# A helical minibinder against Protein Smg homolog

A lysine stands out on the target, Protein Smg homolog, holding a positive charge beside a patch of phenylalanine, isoleucine and leucine. A 63-residue minibinder is modelled across this surface, which it meets mainly with helices 1 and 3.

Target: MFDILVYLFENYYTPQACPAADVLAKRLAAAGFEHEDIDDALGWLYGLAETTERCVDLAQAPSSGIRIYTDSEYQQLGTESIGFIAFLESAGVLPAPLREIVIDRALAAPETPVSLAKTKIIALMVLWSQEAEIDNLVLEELLDDDGARRLH

Starting binder: SPREEQFQRFLDSLQAIIRLARAGNYDAAIRVAERAIEGATPRQREILERMRRILRRKKARSQ

Structure prediction before any mutation:
Amino acid sequence: MFDILVYLFENYYTPQACPAADVLAKRLAAAGFEHEDIDDALGWLYGLAETTERCVDLAQAPSSGIRIYTDSEYQQLGTESIGFIAFLESAGVLPAPLREIVIDRALAAPETPVSLAKTKIIALMVLWSQEAEIDNLVLEELLDDDGARRLH
Amino acid sequence: SPREEQFQRFLDSLQAIIRLARAGNYDAAIRVAERAIEGATPRQREILERMRRILRRKKARSQ
Repeated sequence: MFDILVYLFENYYTPQACPAADVLAKRLAAAGFEHEDIDDALGWLYGLAETTERCVDLAQAPSSGIRIYTDSEYQQLGTESIGFIAFLESAGVLPAPLREIVIDRALAAPETPVSLAKTKIIALMVLWSQEAEIDNLVLEELLDDDGARRLH
Repeated sequence: SPREEQFQRFLDSLQAIIRLARAGNYDAAIRVAERAIEGATPRQREILERMRRILRRKKARSQ
């Protein structure tokens, strides 16, 4: 599954550049991916679309609070993955709706606990799927010195 | 897989660059970016080169 997700990111700049599922499956088979892996990747991407629809209604209000994880979420994600998700939040890359999508899709991964390595791929695929363009203004803020930003 | 492993190195480099820049260590962040560019795919290189350009500007302004 994850090898295909990386392939999609590398070969399609946006989700809209992807062909329809039946054409995409044929292209992935021609690229040498196994049919079971293709089915898993397409199924995971379908679940991403469904989760996105459910998370559209999440509040966008600024929050100073930290996301509190359940015991089950700690067991299924692991402390390293939770720490990485929190890092993306603190860096301003991952607003609350996108954070919840990342968590949901990590919980849907075929391994428990999901490795940090896989969580990083999932987070990137969620960002890619939302057409969250990392333009120069976003990168400027992301790369700012925290000390300089806290002059007051 | 080799593709996944190469991609993981790219993601680790991105995380390192961001952490170093936010700690104010632009020199180290630039060095990580320059090393990551050498092994990058075309799409990865585009991202890393944009970050390097921004980091160089921030370094110059911090002097």

All structures and effects here are computed rather than measured, by comparing predicted interfaces. Each round changes the parent, the best binder so far, and the contact partners named are target residues.

## Helix 1 and the end of helix 3

For R3Y with K58L, the model expects binding to rise, and the pair becomes the parent. Binder Tyr3 stays against target Val6 and Tyr7 but gives up the salt bridge to Asp3. Binder Leu58 trades salt bridges with Glu140 and Asp144 for nonpolar contact with Leu142, while keeping Leu143. Leucine plausibly suits these neighbours, although the binder also shifts and neither change is isolated.

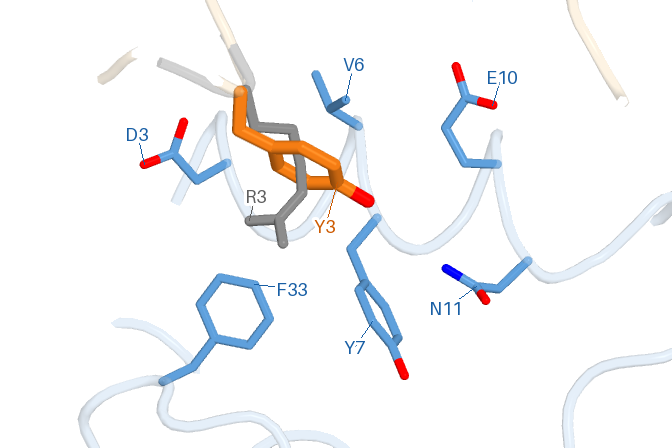
R3Y near target Asp3, Val6 and Tyr7, with the old side chain gray, the new one orange and target residues blue. In every panel, a dashed line is a polar contact in that particular model; a bond that most other predictions lack is treated as absent in the text.

The F7N and Q8Y variant is predicted to bind far worse, and the parent stands. Binder Phe7 lies among target Val6, Phe9, Glu10, Ile121 and Leu124, while Gln8 hydrogen-bonds to the Ala117 backbone. The variant cannot be placed reliably. A small polar asparagine probably cannot replace the ring, though Tyr8 may contribute.

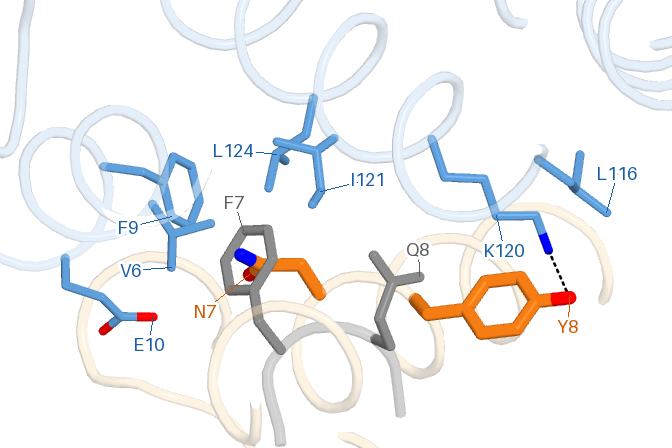
F7N and Q8Y near target Val6, Phe9, Ile121 and Leu124.

L14A with I18V hinders predicted binding and is dropped. Binder Leu14 only grazes target Ile134, and alanine has no lasting partner. Val18 keeps Phe87 but exchanges Val138 for Leu142. The smaller side chains may explain why the binder shifts, losing Tyr3's contacts with Val6 and Tyr7.

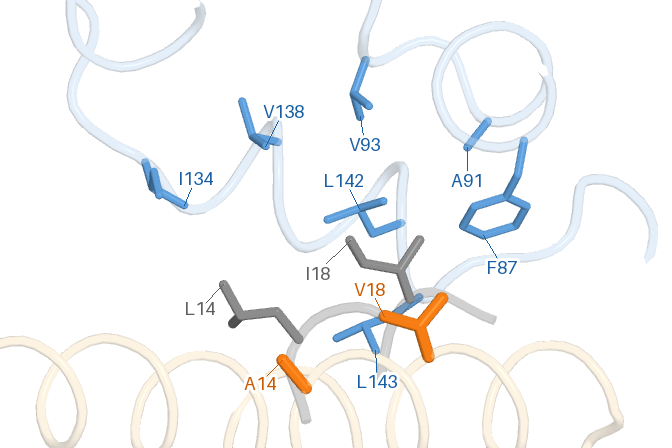
I18V and L14A near target Phe87, Ile134, Val138 and Leu142.

Per the model, E4R with R19I probably lowers affinity, so the parent remains. Reversing the charge at binder position 4 gains a salt bridge to target Asp3 but turns the one with Lys118 into a like-charge encounter. Ile19 touches Phe87 as arginine does, so the charge reversal is the more visible suspect.

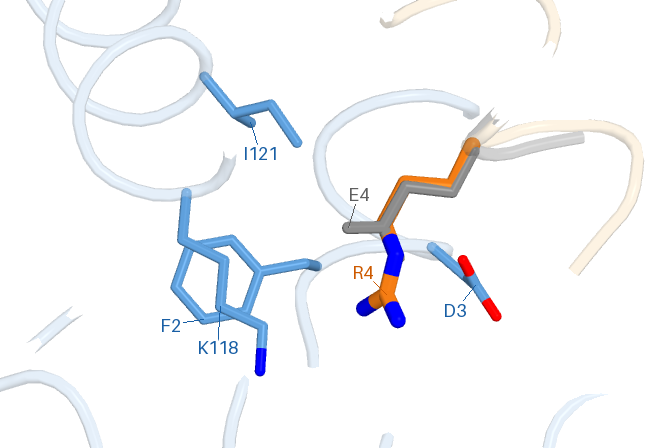
E4R near target Asp3, Lys118 and Ile121.

## Around target Phe9 and Glu10

For D12E with R43E, the model expects binding to fall sharply, and both are discarded. In the parent, binder Asp12 pairs with target Lys120, and Arg43 hydrogen-bonds to the backbone of Phe9, Tyr12 and Tyr13. No dependable arrangement emerges for the variant. Glutamate cannot donate hydrogen bonds to backbone carbonyls, which makes R43E the likelier cause.

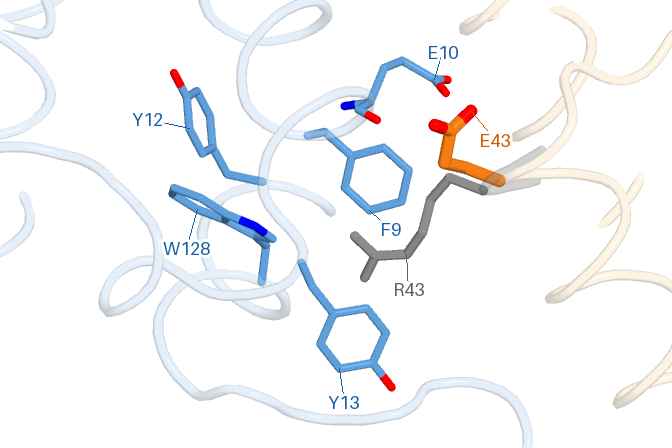
R43E laid onto the parent's pose, near target Phe9, Tyr12 and Tyr13.

With F10R and R57K, the modelled interface binds much worse, leaving the parent in place. Binder Phe10 rests against target Phe9, and Arg57 against Leu143. The variant's position is uncertain, but a charge at position 10 may be poorly tolerated beside an aromatic ring.

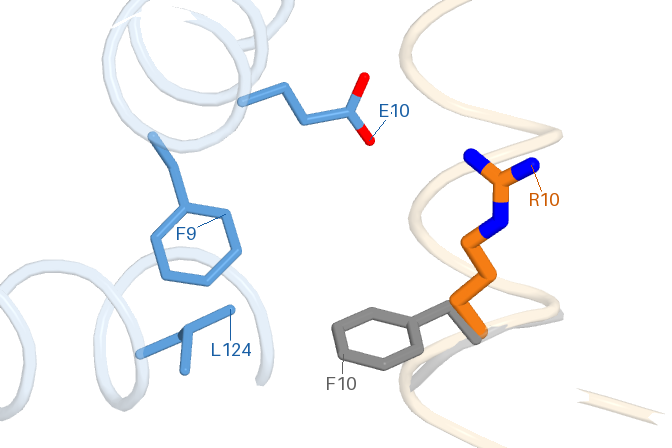
F10R near target Phe9, Glu10 and Leu124.

F10V with Q44S also hinders predicted binding severely and is not kept. Again the model finds no trustworthy complex. The changes remove the ring next to target Phe9 and shorten binder Gln44, which hydrogen-bonds to Glu10. Since valine is nonpolar, both results at position 10 could reflect a need for the ring itself, though each involves a second change.

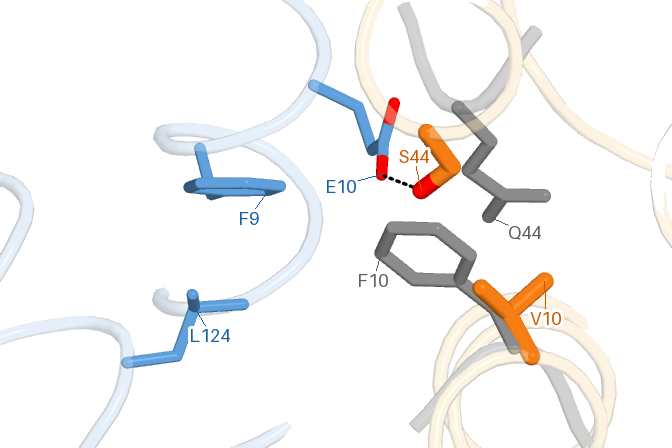
Q44S and F10V near target Phe9, Glu10 and Leu124.

## Around target Lys120 and Asp135

Per the model, Q15E with I54K probably boosts affinity, and this variant becomes the parent. Binder Glu15 turns a hydrogen bond with target Lys120 into a salt bridge while staying against Phe84. Lys54 keeps isoleucine's contact with Leu139 and Leu143, and adds a salt bridge to Asp135 and a hydrogen bond to Asn136. Both appear to match a nearby charge while preserving nonpolar contact.

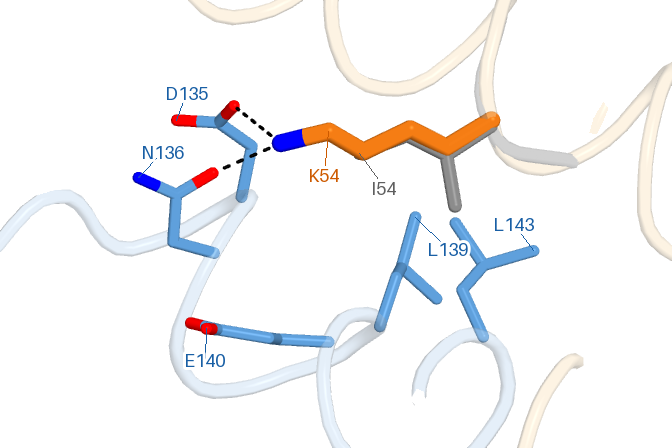
I54K near target Asp135, Asn136, Leu139 and Leu143.

For K54S with L58K, the model expects binding to fall, and neither is retained. Binder Ser54 touches only target Leu139, losing the bonds to Asp135 and Asn136. Lys58 gains a salt bridge to Asp145 but leaves Leu142, an exchange that apparently does not make up the loss.

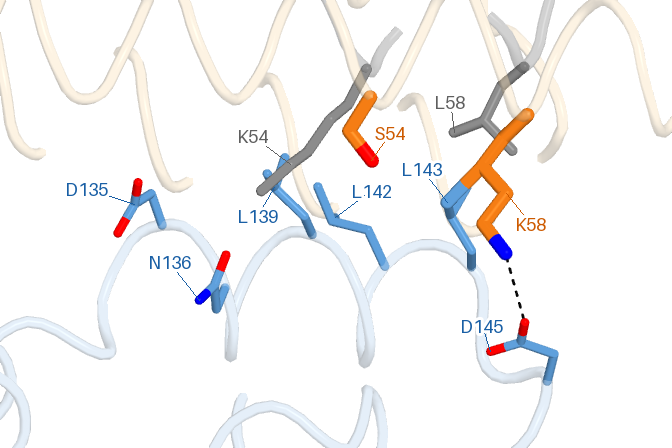
K54S and L58K near target Asp135, Asn136, Leu142 and Asp145.

The L11F and E46S variant is predicted to bind far worse and is set aside. Binder Leu11 fits against target Lys120, Ile121 and Leu124, whereas phenylalanine keeps only Lys120 of these and meets Phe84. Binder Phe7 also loses Phe9 and Glu10, suggesting that the larger ring disturbs its neighbours. Ser46 forfeits glutamate's hydrogen bond to Tyr13, which may matter as well.

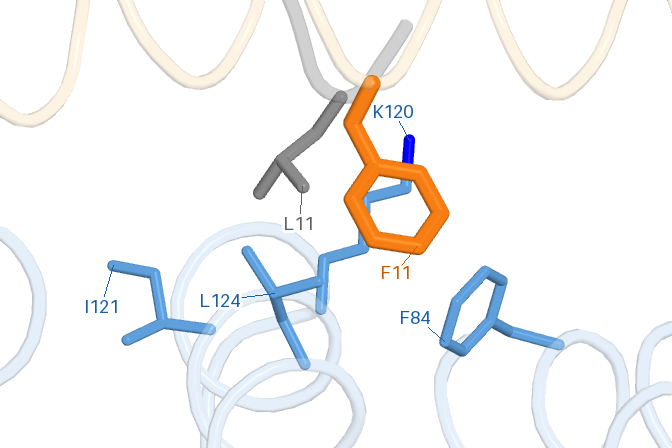
L11F near target Phe84, Lys120, Ile121 and Leu124.

L11V with K54S hinders predicted binding, so the parent is unchanged. Binder Val11 reaches target Lys120 but not Ile121 or Leu124. Ser54 finds a hydrogen bond to Glu140 yet again lacks the Asp135 salt bridge. Its presence in two weaker variants suggests that lysine's reach and charge are useful here.

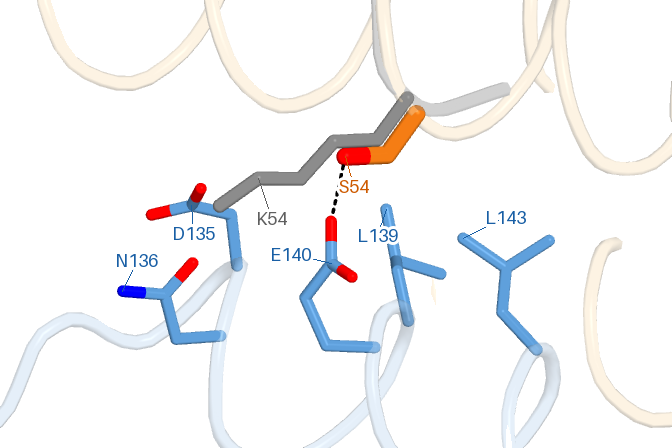
K54S near target Asp135, Asn136, Leu139 and Glu140.

## The rim and the hydrophobic centre

Per the model, Y3R with Q8V probably boosts affinity, making this the new parent. Binder Tyr3 by now only brushes target Val6, while the restored arginine lies against Val6 and Phe33. Val8 surrenders the hydrogen bond to the Ala117 backbone but contacts both Ala117 and Ile121. Better nonpolar coverage at either position could explain the gain.

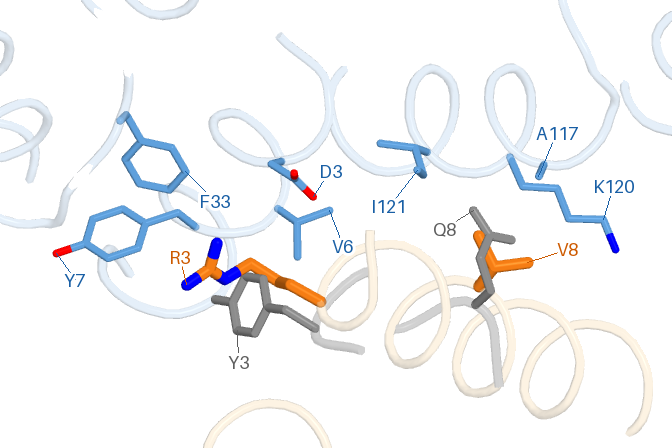
Y3R and Q8V near target Val6, Phe33, Ala117 and Ile121.

For L11V with M51N, the model expects binding to hold roughly steady, and the parent is retained. Binder Val11 keeps target Lys120 and Leu124 but loses Ile121. Asn51 leaves methionine's partners, Asp135 and Leu139, and hydrogen-bonds to the Val138 backbone. New contacts from binder Glu4 to Phe2 and Asp3 may offset the losses, which include the Lys54 salt bridge.

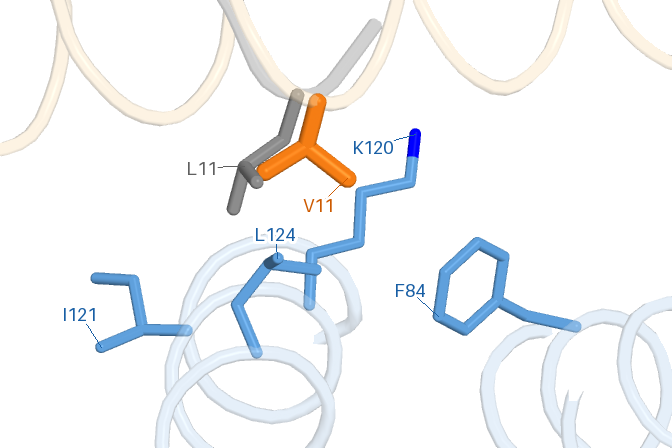
L11V near target Lys120, Ile121 and Leu124.

With R50K and R53A, the predicted interface binds about the same, and the pair is not adopted. Binder Lys50 still touches target Asp135 but lacks arginine's salt bridge, while position 53 has no stable partner in either form. The bridge may be dispensable because binder Lys54 also pairs with Asp135.

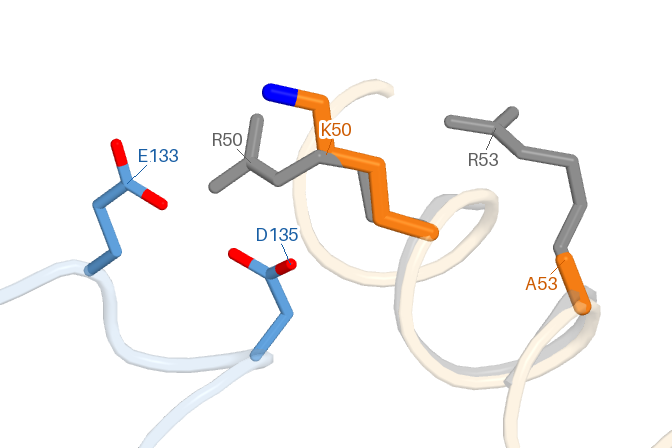
R50K and R53A near target Glu133 and Asp135.

Q6S with L11V is essentially binding-neutral in the model, so the parent stays. Neither residue at binder position 6 engages the target steadily. Val11 again loses Ile121 but touches Phe84, Lys120 and Leu124. Valine thus seems tolerable, which points toward K54S as the main liability in their earlier pairing.

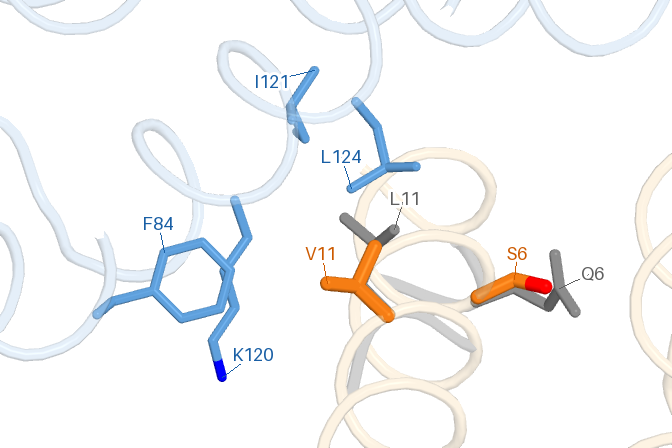
L11V and Q6S, with target Phe84, Lys120, Ile121 and Leu124.

Per the model, F7H with R22F probably lowers affinity, and the pair is dropped. Binder His7 hydrogen-bonds to target Glu10 but loses Ile121 and Leu124. Phe22 gives up the hydrogen bond to the Ser90 backbone and spreads across Ala91, Val138, Leu142, Arg149 and Leu151. That wider contact does not rescue the variant, consistent with a need for hydrophobic bulk at position 7.

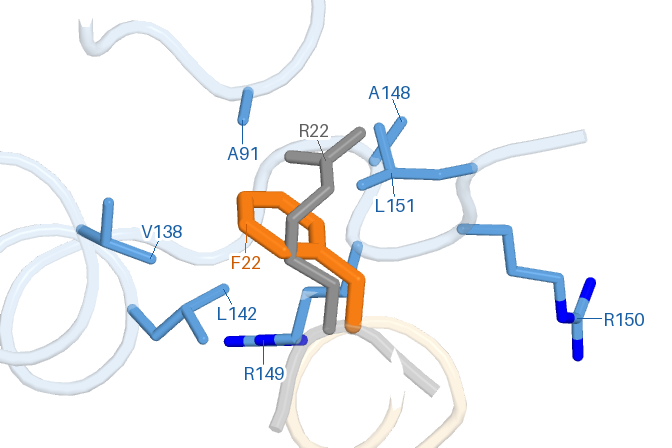
R22F near target Ala91, Val138, Leu142, Arg149 and Leu151.

## The interface as a whole

The best design carries Q8V, Q15E, I54K and K58L, with position 3 back to arginine. Its interface is confidently modelled, and it is predicted to bind far better than the starting binder.

Final binder: SPREEQFVRFLDSLEAIIRLARAGNYDAAIRVAERAIEGATPRQREILERMRRKLRRLKARSQ

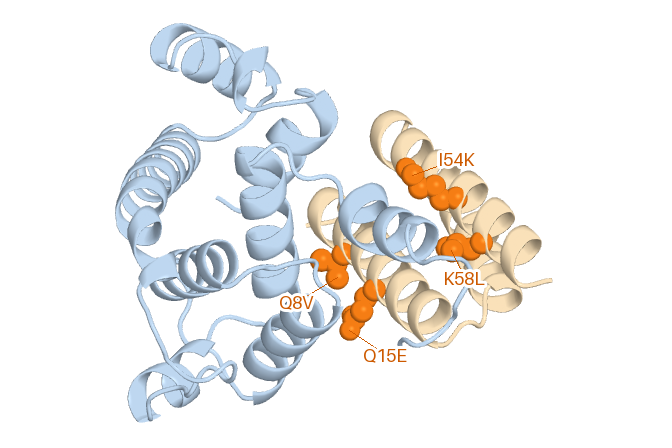
The final complex, with the target pale blue, the binder pale orange and side chains that differ from the start as orange spheres.

Because every change comes paired, preferences at single positions remain inferences. The predictions favor a hydrophobic centre on binder helix 1: phenylalanine at 7 and 10 near target Phe9, leucine or valine at 11 near Leu124, valine at 8 against Ala117 and Ile121, and isoleucine at 18 against Phe87. On helix 3, they favor leucine at 58 against Leu142 and Leu143.

Around these, they favor complementary charges and hydrogen bonds. Binder Glu4 faces target Lys118, Asp12 and Glu15 face Lys120, and Lys54 reaches Asp135. Binder Arg43 grips the backbone near Tyr12, and Gln44 meets Glu10. Positions 6, 50, 51 and 53 appear more permissive. The predictions argue against polar residues at 7, loss of the ring at 10, an aromatic at 11, shrinking 14 and 18 together, serine at 54, and charge reversal at 4 or 43.